Researcher: The target is a glutamine amidotransferase type-2 domain-containing protein from Christiangramia sp.

Target sequence: MTEKRQPMMKDAVNAQKEFPHYVDCTSKRSFIGDINEHALFADGFDSAIVGYDASSYCVVYNYDKCLKVLMERDDMSYPEAHEFMEFNVVGAYVGDFTPIFVHTL

Starting minibinder: MSRLVVVPYEDLRLAREVDPDFVALEFERRDGSVGAIIVLREELEPFLESLGLRSERVFERRAR

The predicted pose of the binder on its target:
């Protein structure tokens, strides 16, 4: 007896199609990975993914969200999070697809 | 700091909808070329807030 799979998969697909703002952090990584299979990601910062650069296809992160991750997840103060980003994340070169971090002053 | 991109408000040239899921934000790079960041739609408003911009002002500045 072949039992049908639950219709909830079809409902979830329709909801995602009608309400794309429900795409979670894992889906953002998957979207960009499908566009650029060589994309490099900053570990632990998936919630800060914004999109990608149209020319290089590098992943683009919201710098301010990265700070919030460090402050909330790792209990850093703002100056500590800023120093961590500047010395350990933004300055790192890991190849042609090194992620880009964007903010204003 | 080689990969940090700072996009001041005055350098943002255009916001275009690419498709239902993406918006292109165009800006002038330091070498004078035009660059674009392809932004997920659900991330657009928070990203513009980070840049000091509001989405209605960006879209209302349509190039003619």
């Amino acid at each position: 007896m072949t039992e049908k799979r639950q219709p909830m998969m079809k409902d979830a697909v329709n909801a995602q199609k009608e309400f794309p703002h429900y795409v979670d952090c894992t889906s953002k990584r998957s979207f960009i990975g499908d566009i650029n299979e060589h994309a490099l990601f900053a570990d632990g910062f998936d919630s800060a993914i914004v999109g990608y650069d149209a020319s290089s296809y590098c992943v683009v992160y919201n710098y301010d969200k990265c700070l919030k991750v460090l402050m909330e997840r790792d209990d850093m103060s703002y100056p500590e999070a800023h120093e961590f980003m500047e010395f350990n994340v933004v300055g790192a070169y890991v190849g042609d697809f090194t992620p880009i971090f964007v903010h204003t002053l | 700091m080689s990969r940090l991109v700072v996009v001041p408000y005055e350098d943002l040239r255009l916001a275009r909808e690419v498709d239902p899921d993406f918006v292109a934000l165009e800006f002038e790079r330091r070498d004078g070329s035009v660059g674009a960041i392809i932004v997920l739609r659900e991330e657009l408003e928070p990203f513009l807030e980070s840049l000091g911009l509001r989405s209605e002002r960006v879209f209302e500045r349509r190039a003619r």

Modeller: All structures and binding changes here are computed, and none is confirmed by measurement.

Researcher: Take binder mutations M to L at position 1, S to G at 2, V to I at 6 and E to K at 43. M1 has no lasting contact, S2 and V6 graze the target, and E43 forms salt bridges with target K28 and K65. Is the variant tighter or looser?

Modeller: Far looser in the prediction, with no reliable pose. A lysine facing two lysines is the likely problem, though it is not isolated.

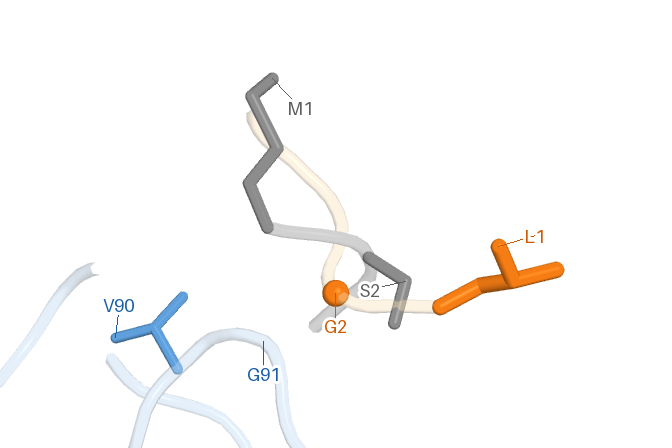
M to L at 1 and S to G at 2, overlaid on the earlier pose near target V90 and G91, with old side chains gray, new ones orange and target residues blue. Each close-up shows one of several predicted models, with close polar atoms joined by dashes; only those that persist from model to model count as bonds in the text.

Researcher: V5, in the binder's first strand, rests on target I100 and pairs with the backbone of F101 and H103. Does V to I at position 5 improve or worsen binding?

Modeller: It is predicted to be neutral, so it is not kept. Isoleucine reaches target V102, but the H103 backbone bond goes, perhaps offsetting that.

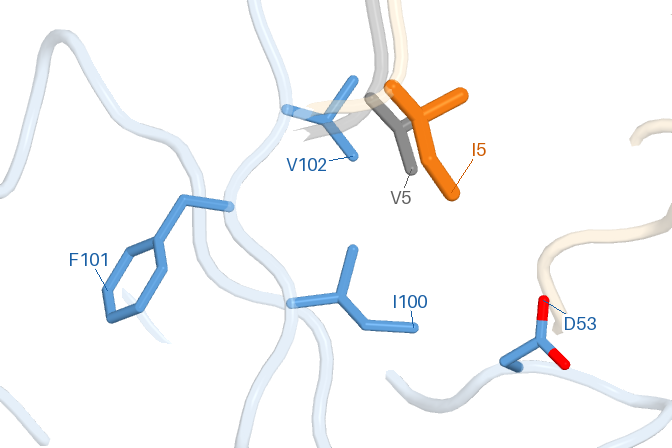
V to I at 5, with target D53, I100, F101 and V102.

Researcher: Consider L to T at position 4, V to L at 7, I to N at 38 and L to F at 40. In these strands, L4 touches target Y63, V90, F101 and H103; V7 touches V102; I38, Y52 and A54; and L40, K28 and F31. Is affinity gained or lost?

Modeller: Predicted affinity rises, making this the best design so far. The pose shifts, and T4 and L7 make only light contact. F40 adds target I32 and G51, while N38 adds a side-chain hydrogen bond to target Y52. Either could explain the gain.

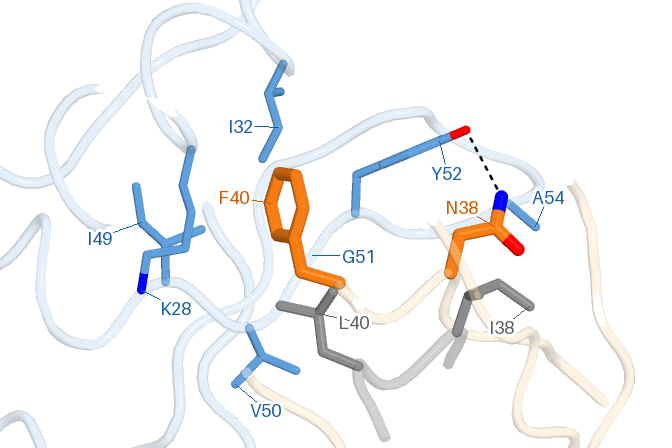
L to F at 40 and I to N at 38, with target K28, I32, I49, V50, G51, Y52 and A54.

Researcher: Binder loop residue P20 has no stable contact. Does P to E at position 20 undermine that design?

Modeller: No, it keeps pace in the prediction, but is not adopted. The pose moves, and glutamate finds no partner either.

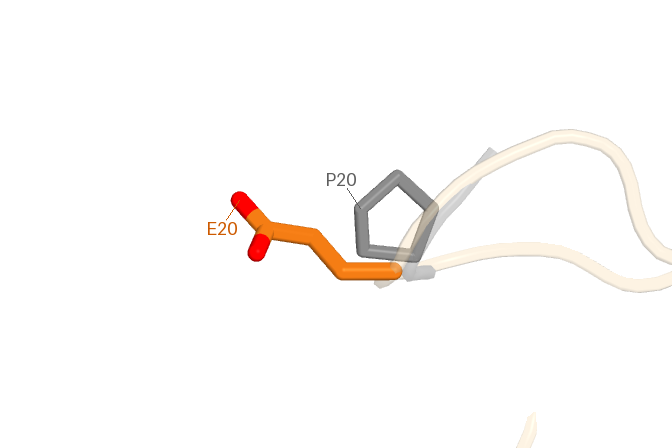
P to E at 20, with no target residue close enough to draw.

Researcher: Take E to M at position 26, E to L at 42, F to I at 47 and F to L at 59. Helix residue F47 contacts target V50, N62 and V102, E42 brushes target K28, and the others have no steady contact. Would this variant be preferred?

Modeller: No, the best design so far is predicted to bind better. I47 keeps target V50 and reaches L105 but loses N62 and V102, and binder S50 loses its bond to N62. The larger ring may fill this site better.

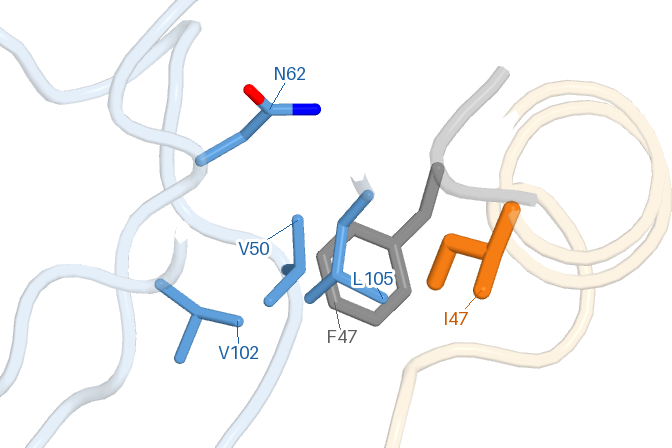
F to I at 47, with target V50, N62, V102 and L105.

Researcher: Binder loop residue R3 leans on target I100. Is R to N at position 3 tighter or looser?

Modeller: Neither; predicted affinity matches, and R3 stays. In a shifted pose, asparagine meets target V90 instead, apparently an even trade.

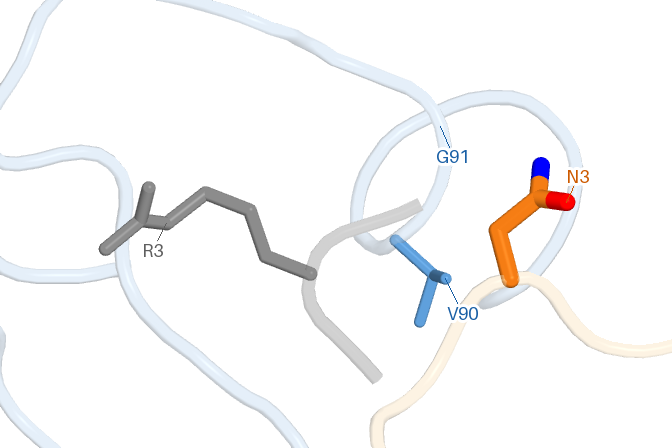
R to N at 3, with the old binder overlaid on the new pose near target V90 and G91.

Researcher: Binder R29 forms a salt bridge with target D53, and A36 pairs with the backbone of target A54. Do R to E at position 29 and A to F at 36 help or hurt?

Modeller: They worsen predicted binding. F36 keeps the pairing without adding packing, while E29 puts a negative charge beside target D53, the likelier cause.

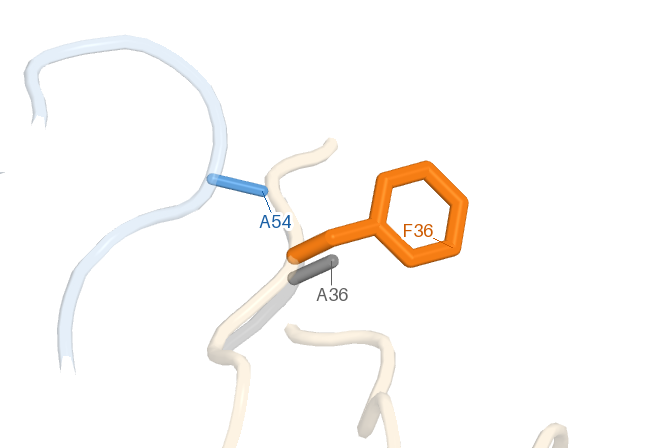
A to F at 36, with target A54.

Researcher: S55, on the binder's helix, makes no steady contact. Does S to M at position 55 gain or lose affinity?

Modeller: Predicted affinity is conserved, and S55 stays. Methionine's extra length finds nothing to hold.

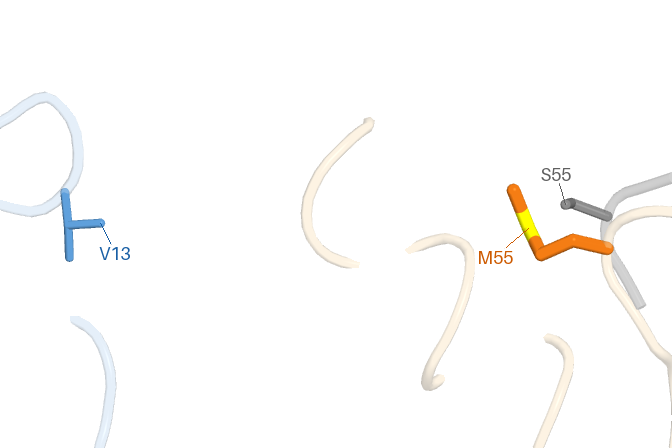
S to M at 55, with target V13.

Researcher: Combine R to N at position 3, V to I at 5, P to S at 8 and S to E at 50. R3 touches target I100, V5 now only grazes target H103, P8 is free, and S50 hydrogen-bonds to target N62. Does this undermine the best design so far?

Modeller: No, it is predicted to build on it, and all four carry forward. As the pose shifts, N3, I5 and L7 pair with the backbone of target F101, H103 and L105, and I5 covers I100 and V102. E50 bonds to target N62 and T104, despite nearby D64. Longer strand pairing plausibly helps, though the mutations at 3 and 5 were each neutral alone.

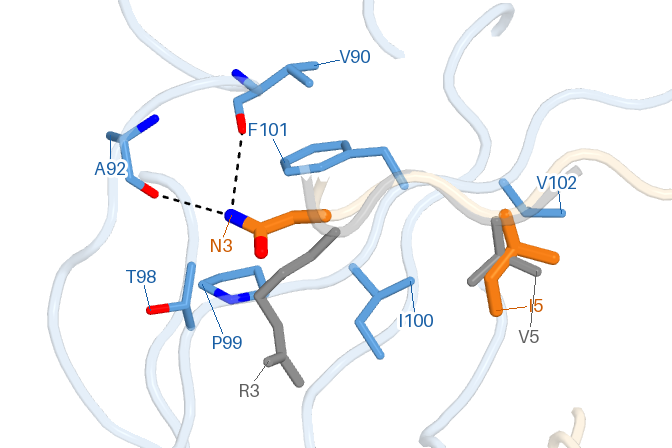
R to N at 3 and V to I at 5, with target V90, A92, T98, P99, I100, F101 and V102.

Researcher: Take N to D at position 3, N to L at 38, E to M at 43 and R to F at 54. N3 pairs with target F101, N38 bonds to Y52, E43 bridges K28 and K65, and R54 holds T104 and L105. Is this preferred?

Modeller: No, it is modelled as weaker. Backbone pairing survives, but L38 loses the side-chain hydrogen bond, M43 loses both salt bridges, and F54 loses contact. These sites probably need their polar groups.

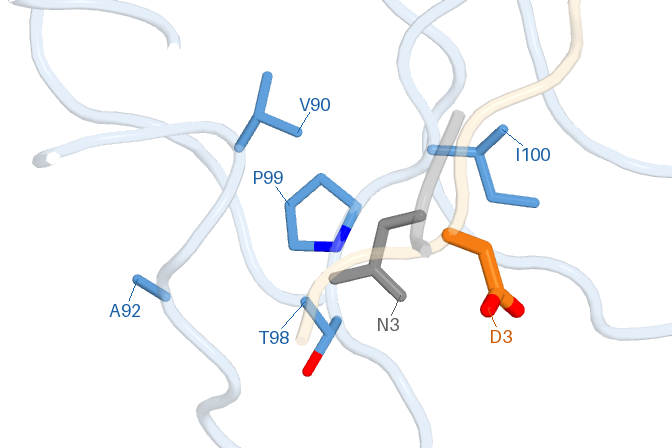
N to D at 3, with target V90, A92, T98, P99 and I100.

Researcher: Consider I to D at position 5, L to N at 7, I to R at 37 and L to K at 51. The old side chains cover target I100, V102, V60 and T104. Tighter or looser?

Modeller: Predicted to be much looser, with no dependable pose. Polar and charged groups on this largely hydrophobic surface would probably be costly to bury.

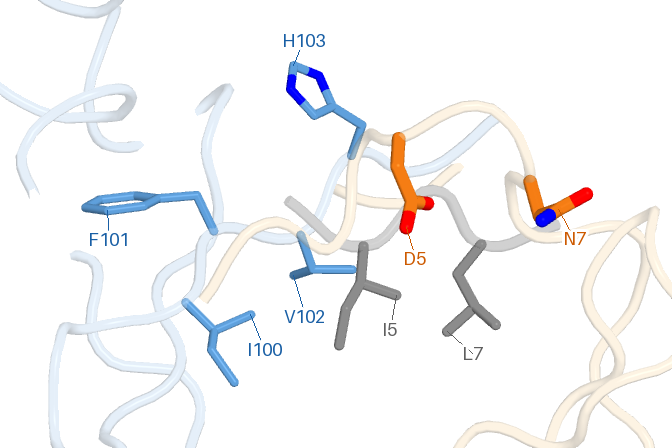
I to D at 5 and L to N at 7, overlaid on the earlier pose near target I100, F101, V102 and H103.

Researcher: What of N to P at position 3, L to M at 7, N to D at 38 and E to K at 43? The old residues engage target F101, V102, Y52 and the K28/K65 pair, respectively. Does binding improve or worsen?

Modeller: It worsens sharply in the prediction, and no pose is trustworthy. K43 again suggests repulsion, and proline lacks the backbone NH often needed for strand pairing.

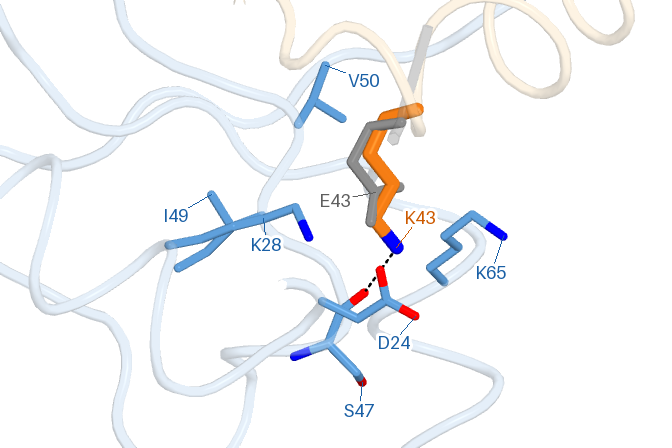
E to K at 43, with target D24, K28, S47, I49, V50 and K65.

Researcher: Take V to L at position 39, F to E at 40, E to K at 42 and E to L at 50. V39 touches target V50, and F40 sits among target K28, F31, I32, I49 and G51. E42 barely reaches the target, while E50 bonds to its N62 and T104. Is affinity gained or lost?

Modeller: A large loss is predicted. L39 still meets target V50, but E40 packs only against K28, K42 has no contact, and L50 loses both hydrogen bonds. Emptying the ring's pocket is probably much of the cost.

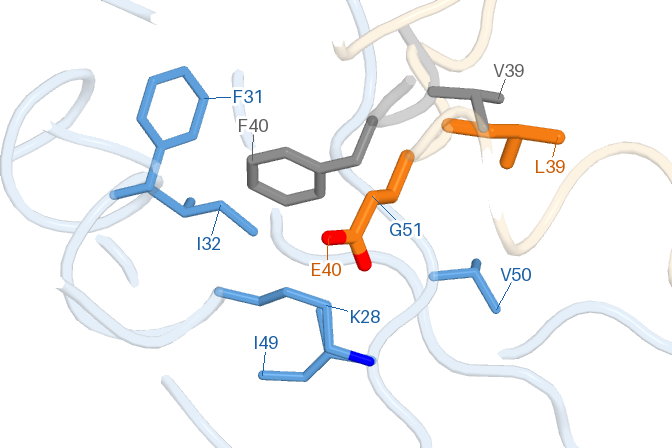
F to E at 40 and V to L at 39, with target K28, F31, I32, I49, V50 and G51.

Researcher: Do E to N at position 43 and E to I at 50 undermine the design? Those helix glutamates hold the target's two lysines and its N62 and T104.

Modeller: Yes, predicted binding falls. N43 hydrogen-bonds to target K28 and the I49 and V50 backbone, while I50 makes only glancing contact. Neutral hydrogen bonds may not replace salt bridges, though either mutation could be responsible.

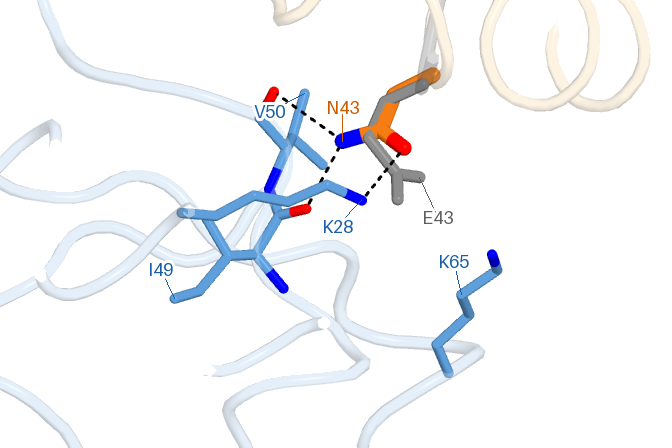
E to N at 43, with target K28, I49, V50 and K65.

Researcher: The binder's terminal M1 has no lasting contact. Would M to S at position 1 be preferred?

Modeller: Yes, it is predicted to bind better and is kept. Serine only brushes target V90, which hardly explains the gain.

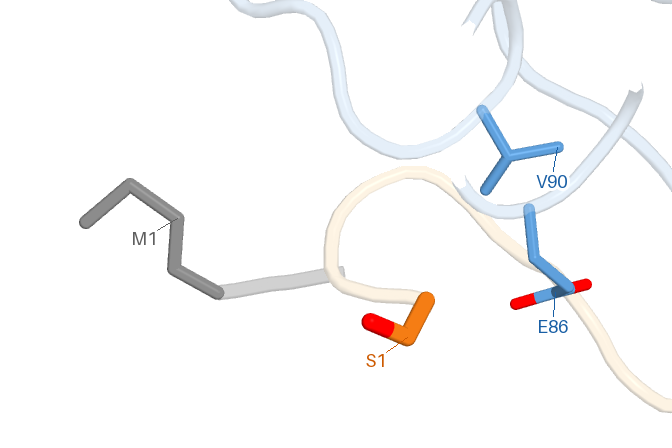
M to S at 1, with the old binder overlaid on the new pose near target E86 and V90.

Researcher: Binder V6 lies against target L105, and P20 remains free. Are V to D at position 6 and P to E at 20 tighter or looser?

Modeller: Tighter in the prediction, and both are kept. D6 still touches target L105 and E20 stays free. Binder T4 gains target V90, and binder F22 gains target F31, so the benefit may be indirect.

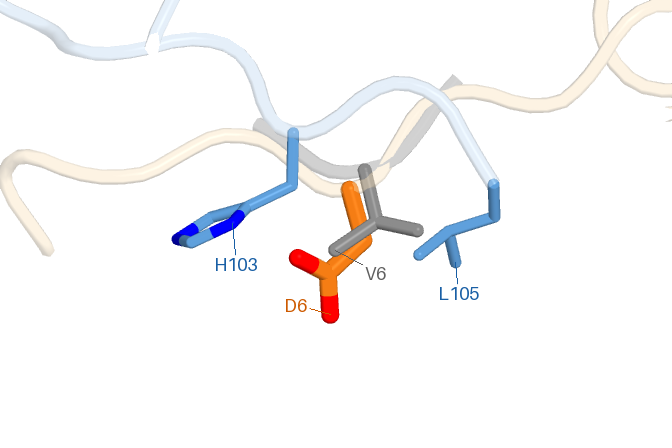
V to D at 6, with target H103 and L105.

Researcher: Which design is best overall?

Modeller: That last variant, predicted to bind far better than the start, with a confidently modelled interface.

Final sequence: SSNTIDLSYEDLRLAREVDEDFVALEFERRDGSVGAINVFREELEPFLEELGLRSERVFERRAR

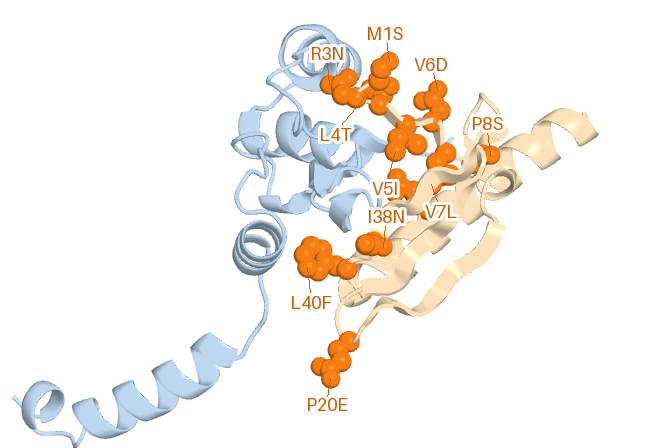
The final complex, with the target pale blue, the binder pale orange and side chains that differ from the start as orange spheres.

Researcher: What does this target want from a binder?

Modeller: The predictions favor two paired strands: binder positions 3 to 7 along target F101 to L105, and 36 to 40 along target V50 to A54. They favor hydrophobic side chains at binder positions 5, 7, 37 and 51, and aromatic rings at 40 and 47. Polar partners suit the remaining sites: N38 for target Y52, E43 for target K28 and K65, and E50 and R54 near target T104. Much of this comes from grouped mutations, but the predictions argue against lysine at 43, an acid at 29 facing target D53, and charges in the hydrophobic core of the interface.